Side-chain requirements of a minibinder against an HTH asnC-type domain-containing protein

The surface that the binder covers on its target, an HTH asnC-type domain-containing protein, comprises an exposed β-strand, a neighbouring helix and adjoining loops, where hydrophobic side chains lie among charged ones. The 63-residue minibinder pairs its first strand with the target's strand and lays a helix alongside. All structures and changes in binding described here are computed predictions rather than experimental observations.

Target sequence: MDPIDRKILGFLREDATRTYADMAAHLHLSPPALHDRVKKLKARGVIRRTTVDLDPEALDRSFCAFVHVETEGYAKDVLKDVAEADPAVEEMHGVAGSSSAILKVRTRDAAGLEELLRRLFETGAVRRTESFVVLRTYLERGISP

Starting binder: MSAQVTLTHERNDETGGYYDRVELEITVGDRTLVREIDDDSQDVAEQLQEFTDRLRAILEASQ

This is the structural model for those sequences.
Amino acid sequence: MDPIDRKILGFLREDATRTYADMAAHLHLSPPALHDRVKKLKARGVIRRTTVDLDPEALDRSFCAFVHVETEGYAKDVLKDVAEADPAVEEMHGVAGSSSAILKVRTRDAAGLEELLRRLFETGAVRRTESFVVLRTYLERGISP
Amino acid sequence: MSAQVTLTHERNDETGGYYDRVELEITVGDRTLVREIDDDSQDVAEQLQEFTDRLRAILEASQ
């Protein structure tokens, strides 16, 4: 990936609604040349998708926690199925160490978290969870080019 | 001031496939309170919400 592509990604990460004409002017490219580079970045999967960043408070999902899950035996598929079915789960990561996963969860309130935890335990595969409640978010952002 | 709320659910097992112990840990500064919550007689969610709300309010006031 060359330096021009990295600058394009930087502009789009900052504001995906920037016009190709504006970015092209900053980078000393014609608008068609810039458009071609963006098309290639999408085709190569460097740009995976364009989305919006939503306010959790406005959507009544102000209760955020990171949940460490300890499982018994072979459980990753079962946990993944629960996580995929519940939009409150925003992230699920398998981490180093046996039978461990970390979920990032946003619910309306603590009752929403408890409902998710009940479903996790109902699988029969979960031995222990440890929920770290987010009291304040100081920084949250995506990857930098 | 630093603050933390951690909630642990455990299945120590023997019978059902469901948790049977709930523990709340609250840290403010260098002090830690650890409290086992009886999930049969109290609403775990209500206690977690109450402590979370209290600590958030303290953090907002100390900005």

Each variant is made from, and compared with, the best design so far, called the baseline. Replacements always refer to the binder.

1. G17E replaces a loop glycine that grazes target F121, E122 and G124. With this replacement, the complex is predicted to form far less readily. The glutamate finds no lasting partner, and binder H9 loses its contacts with target E114. The loop may need a backbone shape that glycine adopts more easily.

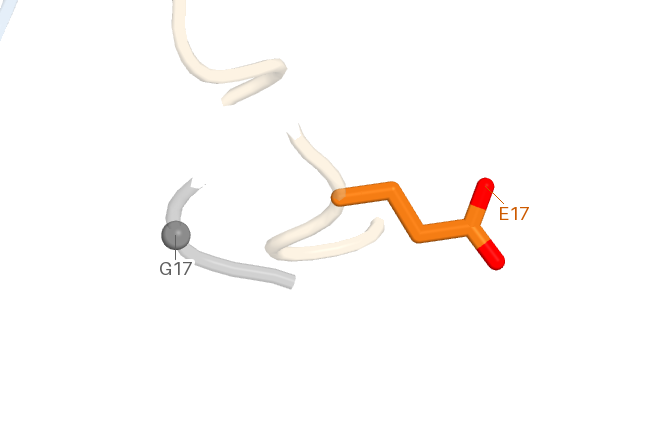
G17E, with the old binder laid onto the new pose, the old side chain gray and the new one orange; target residues, blue elsewhere, are too distant to be drawn. Here and below, any dashes link polar atoms that lie close in one sampled model; the description keeps to bonds found in a majority of the models.

2. H9V replaces a first-strand histidine that hydrogen-bonds to target E114 and rests against E114, L117 and F121. The computed outcome is a wash. Valine keeps target F121 and the backbone bond to T129 but gives up the rest, suggesting that the histidine's polar bond brings little net benefit.

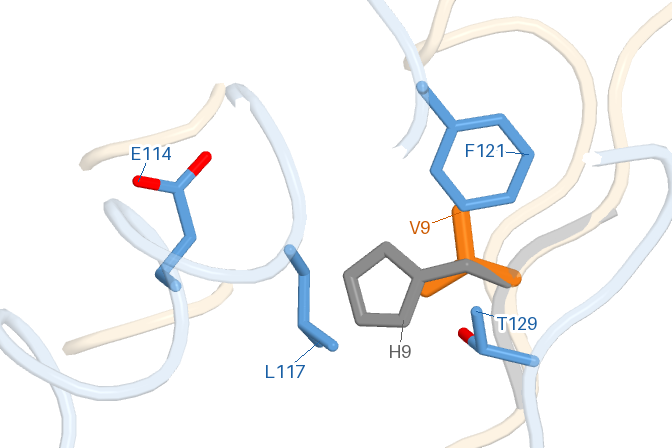
H9V with target E114, L117, F121 and T129.

3. E10A removes a first-strand glutamate that forms a salt bridge with target R128. It is expected to make the binder less potent. Alanine only brushes the arginine, and binder D13 now lies near the like-charged target E72. Loss of the charge pair is the simplest explanation.

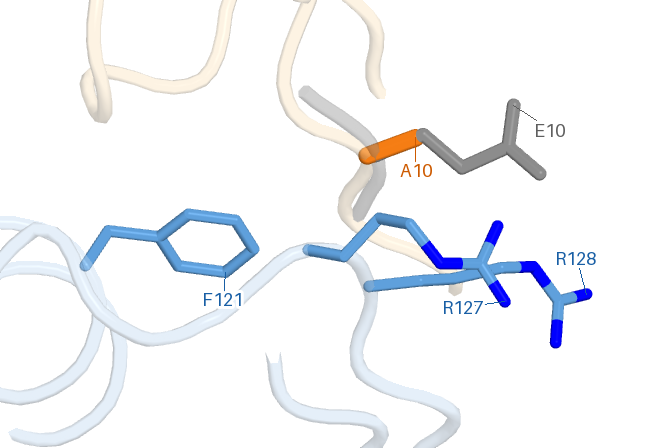
E10A with target F121, R127 and R128.

4. H9L replaces the histidine that contacts target E114, L117 and F121. Predicted affinity goes up, and this variant becomes the baseline. Leucine forfeits the side-chain hydrogen bond but meets both target L117 and F121, while the binder's helix gains contacts with target E114 and F63. Longer than valine, leucine probably fills this hydrophobic patch more completely.

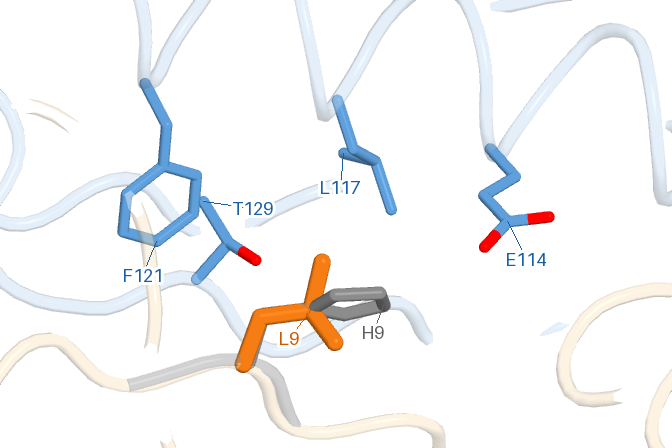
H9L with target E114, L117, F121 and T129.

5. R21M changes a second-strand arginine that has no persistent contact with the target. The complex is predicted to form less readily. Methionine makes no lasting contact either, and binder A45 parts from target E114. These contacts do not clearly explain the loss.

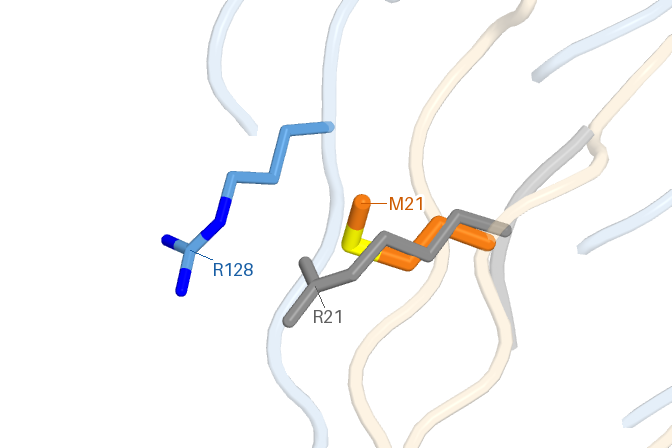
R21M with target R128.

6. L7S replaces a first-strand leucine whose backbone pairs with target S131. The modelled outcome is a large loss. Serine preserves the pairing, but binder R11 and Y19 lose target F121, and binder A45 loses target A111. The leucine may provide hydrophobic support that holds the binder's strand and helix in position, which a small polar residue could not supply.

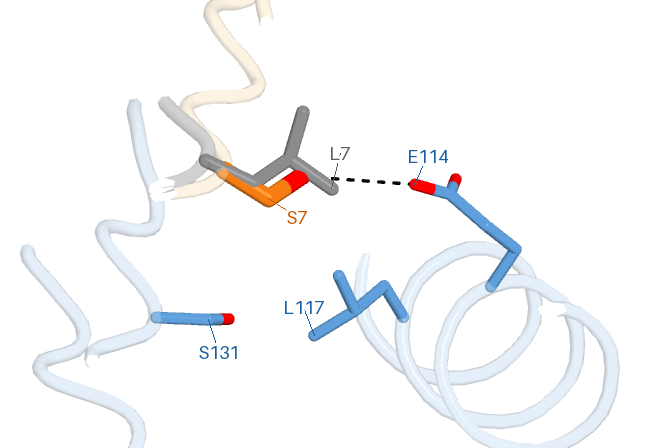
L7S with target E114, L117 and S131.

7. Q49V replaces a helix glutamine that lies against target F63 and A110 and hydrogen-bonds to the latter's backbone. It is predicted to leave the binder far less potent. Valine retains only the nonpolar contact with target A110, and binder T52 also loses target F63. Glutamine's reach and amide probably anchor the helix, and valine is also less suited to helices.

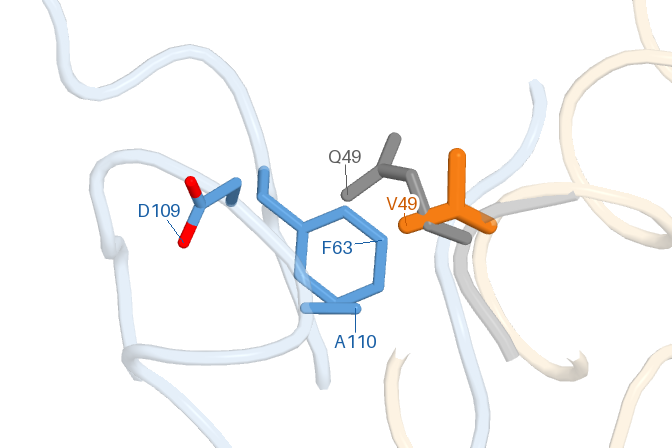
Q49V with target F63, D109 and A110.

8. T6I and R56K are made together. The strand threonine touches target F132, while the helix arginine touches target L135 and hydrogen-bonds to the backbone of target V134. Computed affinity rises, and both replacements enter the baseline. Isoleucine and lysine keep the respective packing partners, although the hydrogen bond disappears. Isoleucine may suit the aromatic ring better, but neither replacement can be credited separately.

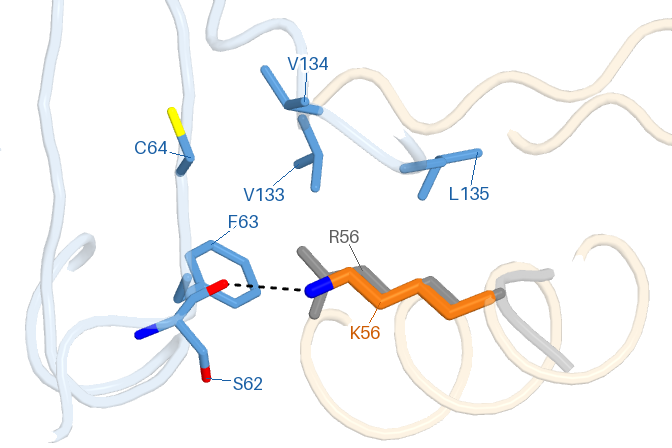
R56K with target S62, F63, V133, V134 and L135.

9. S41N alters a helix serine that hydrogen-bonds to target R118. The complex is expected to form about as readily as before, so serine stays. Asparagine holds no stable contact with the target, which implies that the bond contributes little.

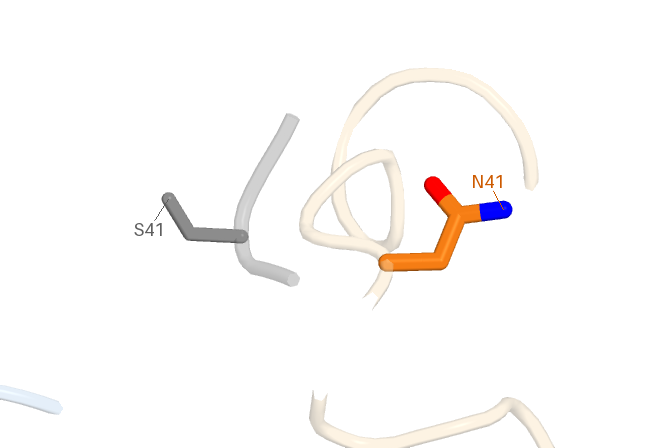
S41N, with the old binder laid onto the new pose and no target residue near enough to draw.

10. T52W replaces a helix threonine seated against target F63 and V133. The predicted result is a large loss. Tryptophan keeps both partners and adds target V134 and L135, but hydrogen bonds from binder R11 to target G124 and from binder Y19 to target E114 disappear. The bulky ring may shift the binder enough to disturb distant contacts.

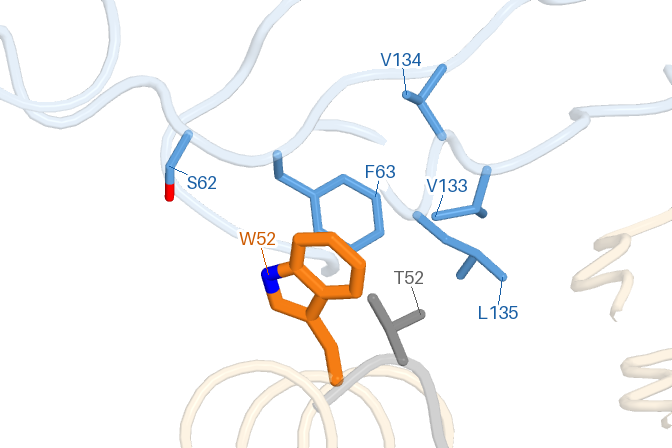
T52W with target S62, F63, V133, V134 and L135.

11. A3L enlarges a first-strand alanine that skims target L135. It is expected to make the binder more potent and is carried into the baseline. Leucine itself still only skims that residue, while binder S41 gains a hydrogen bond to target E114 and binder L59 reaches target R136. The benefit may therefore be indirect, through a small change in how the binder sits.

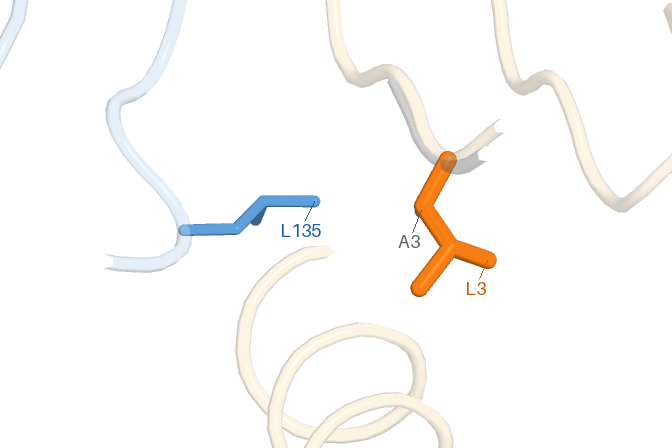
A3L with target L135.

12. S2T changes a serine near the binder's amino terminus that has no regular target partner. Modelled affinity holds steady, and the baseline stands. Threonine is equally unengaged, as befits a position outside the interface.

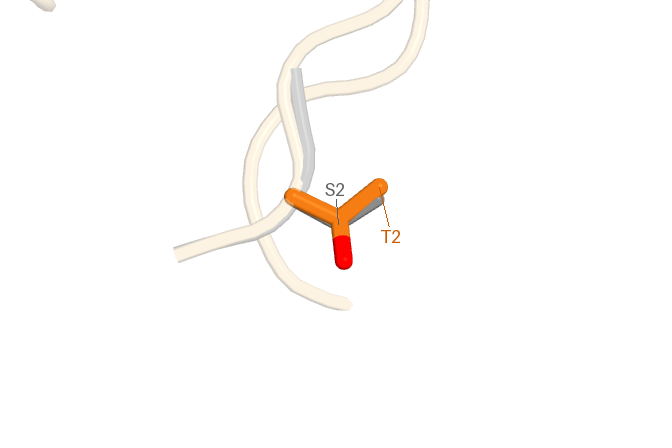
S2T, with no target residue near enough to draw.

13. T52Y replaces the threonine that rests on target F63 and V133. The complex is predicted to form far less readily. Tyrosine adds target L135, but binder R11 loses its bond to target V126 and binder L59 leaves target R136. Together with the tryptophan variant, this suggests too little room for a large aromatic side chain, despite the extra local contact.

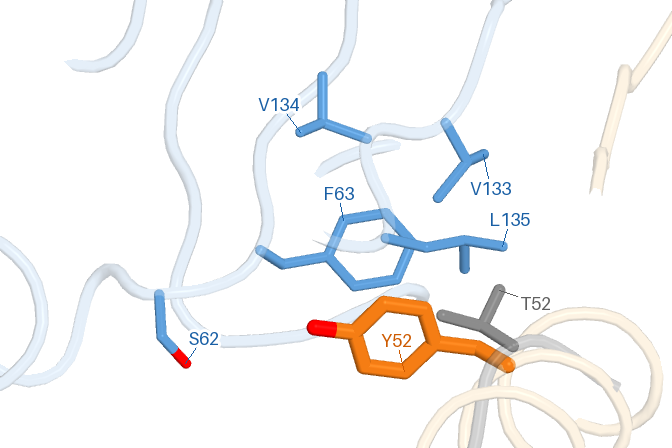
T52Y with target S62, F63, V133, V134 and L135.

14. R11A truncates a first-strand arginine that, on the target, forms a salt bridge with E72, leans on F121 and hydrogen-bonds to the backbones of G124 and V126. The computed outcome is a loss. Alanine touches target F121 and R127 and preserves backbone pairing with the latter, so the missing polar interactions of the side chain are the likely cause.

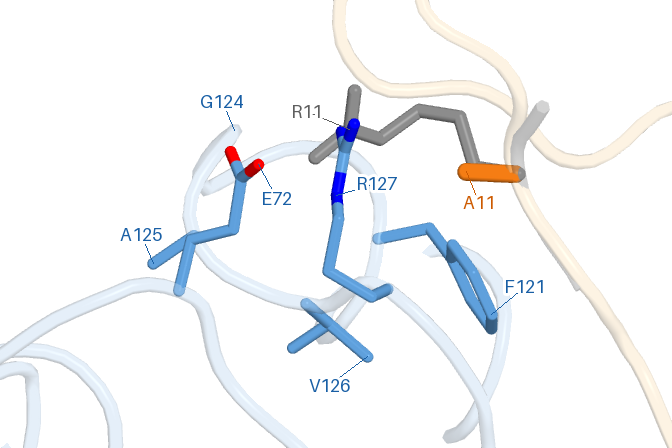
R11A with target E72, F121, G124, V126 and R127.

15. R11A and G16I together replace that same arginine and a loop glycine with no lasting target contact. The pair is expected to leave the binder about as potent as the baseline, and is not adopted. Alanine again lacks the arginine's polar links, but isoleucine settles against target E122 and G124, and the backbone of binder G17 bonds to target R118. Comparison with R11A alone suggests that G16I offsets the loss, although its effect with arginine present is untested.

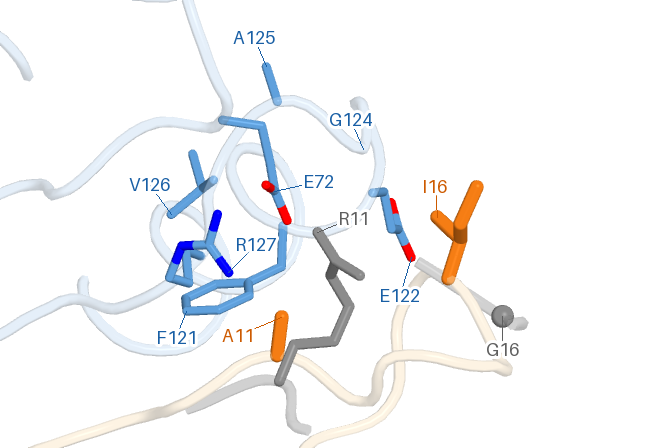
R11A and G16I with target E72, F121, E122, G124, V126 and R127.

16. E14Q neutralises a loop glutamate lying near target E72, which is also negative. Predicted affinity is essentially unchanged, and the glutamate is kept. Glutamine removes the like-charge pairing without finding a partner, so any repulsion was probably weak.

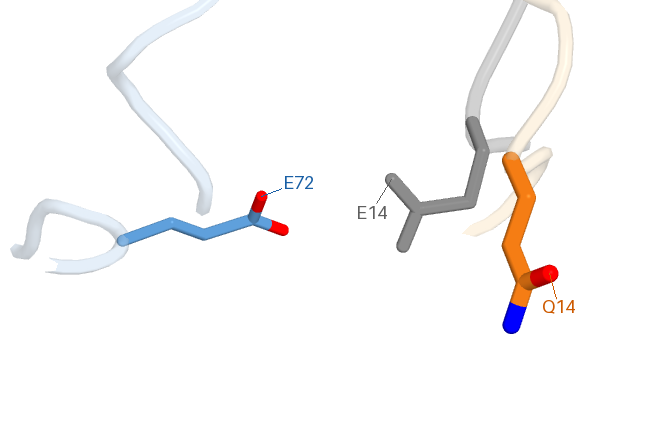
E14Q with target E72.

17. L55V shortens a helix leucine that touches target L135. The complex is predicted to form about as readily, and the baseline is retained. Valine still reaches that residue, although binder T52 loses target V133. A smaller hydrophobic side chain appears sufficient here.

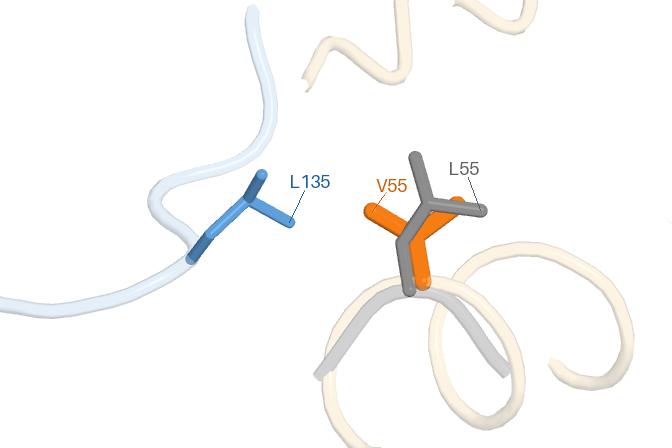
L55V with target L135.

The best design overall is variant 11, which carries A3L, T6I, H9L and R56K. It is predicted to bind far better than the starting binder, and its interface is modelled with confidence.

Final binder: MSLQVILTLERNDETGGYYDRVELEITVGDRTLVREIDDDSQDVAEQLQEFTDRLKAILEASQ

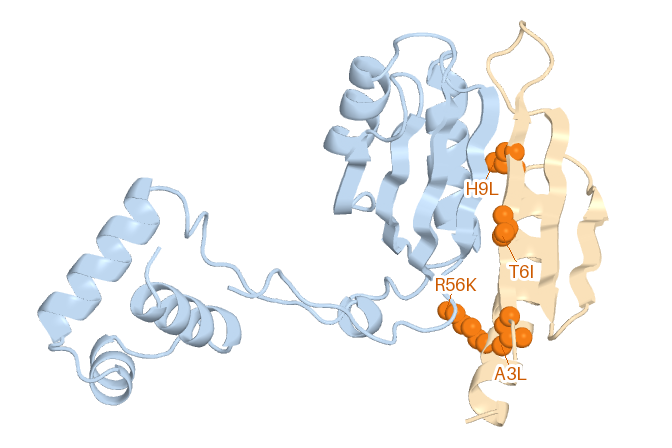
The final complex, with the target pale blue, the binder pale orange and the side chains that differ from the start as orange spheres.

The predictions favour a binder strand whose positions 5, 7, 9 and 11 pair through the backbone with target V133, S131, T129 and R127. Along it, they prefer leucine at 7, probably for support, and leucine at 9 to reach target L117 and F121. Binder E10 and R11 supply complementary charges for target R128 and E72. Leucine at binder position 3 is also favoured, as are I6 and K56 taken together.

On the binder's helix, the predictions favour glutamine at 49 to bond with the backbone of target A110, and a compact residue such as threonine at 52 against target F63 and V133. Either leucine or valine at 55 can cover target L135. The changes to avoid in the binder are large aromatics at 52, valine at 49, serine at 7 and glutamate in place of G17, followed by methionine at 21 and uncompensated loss of the charges at 10 and 11.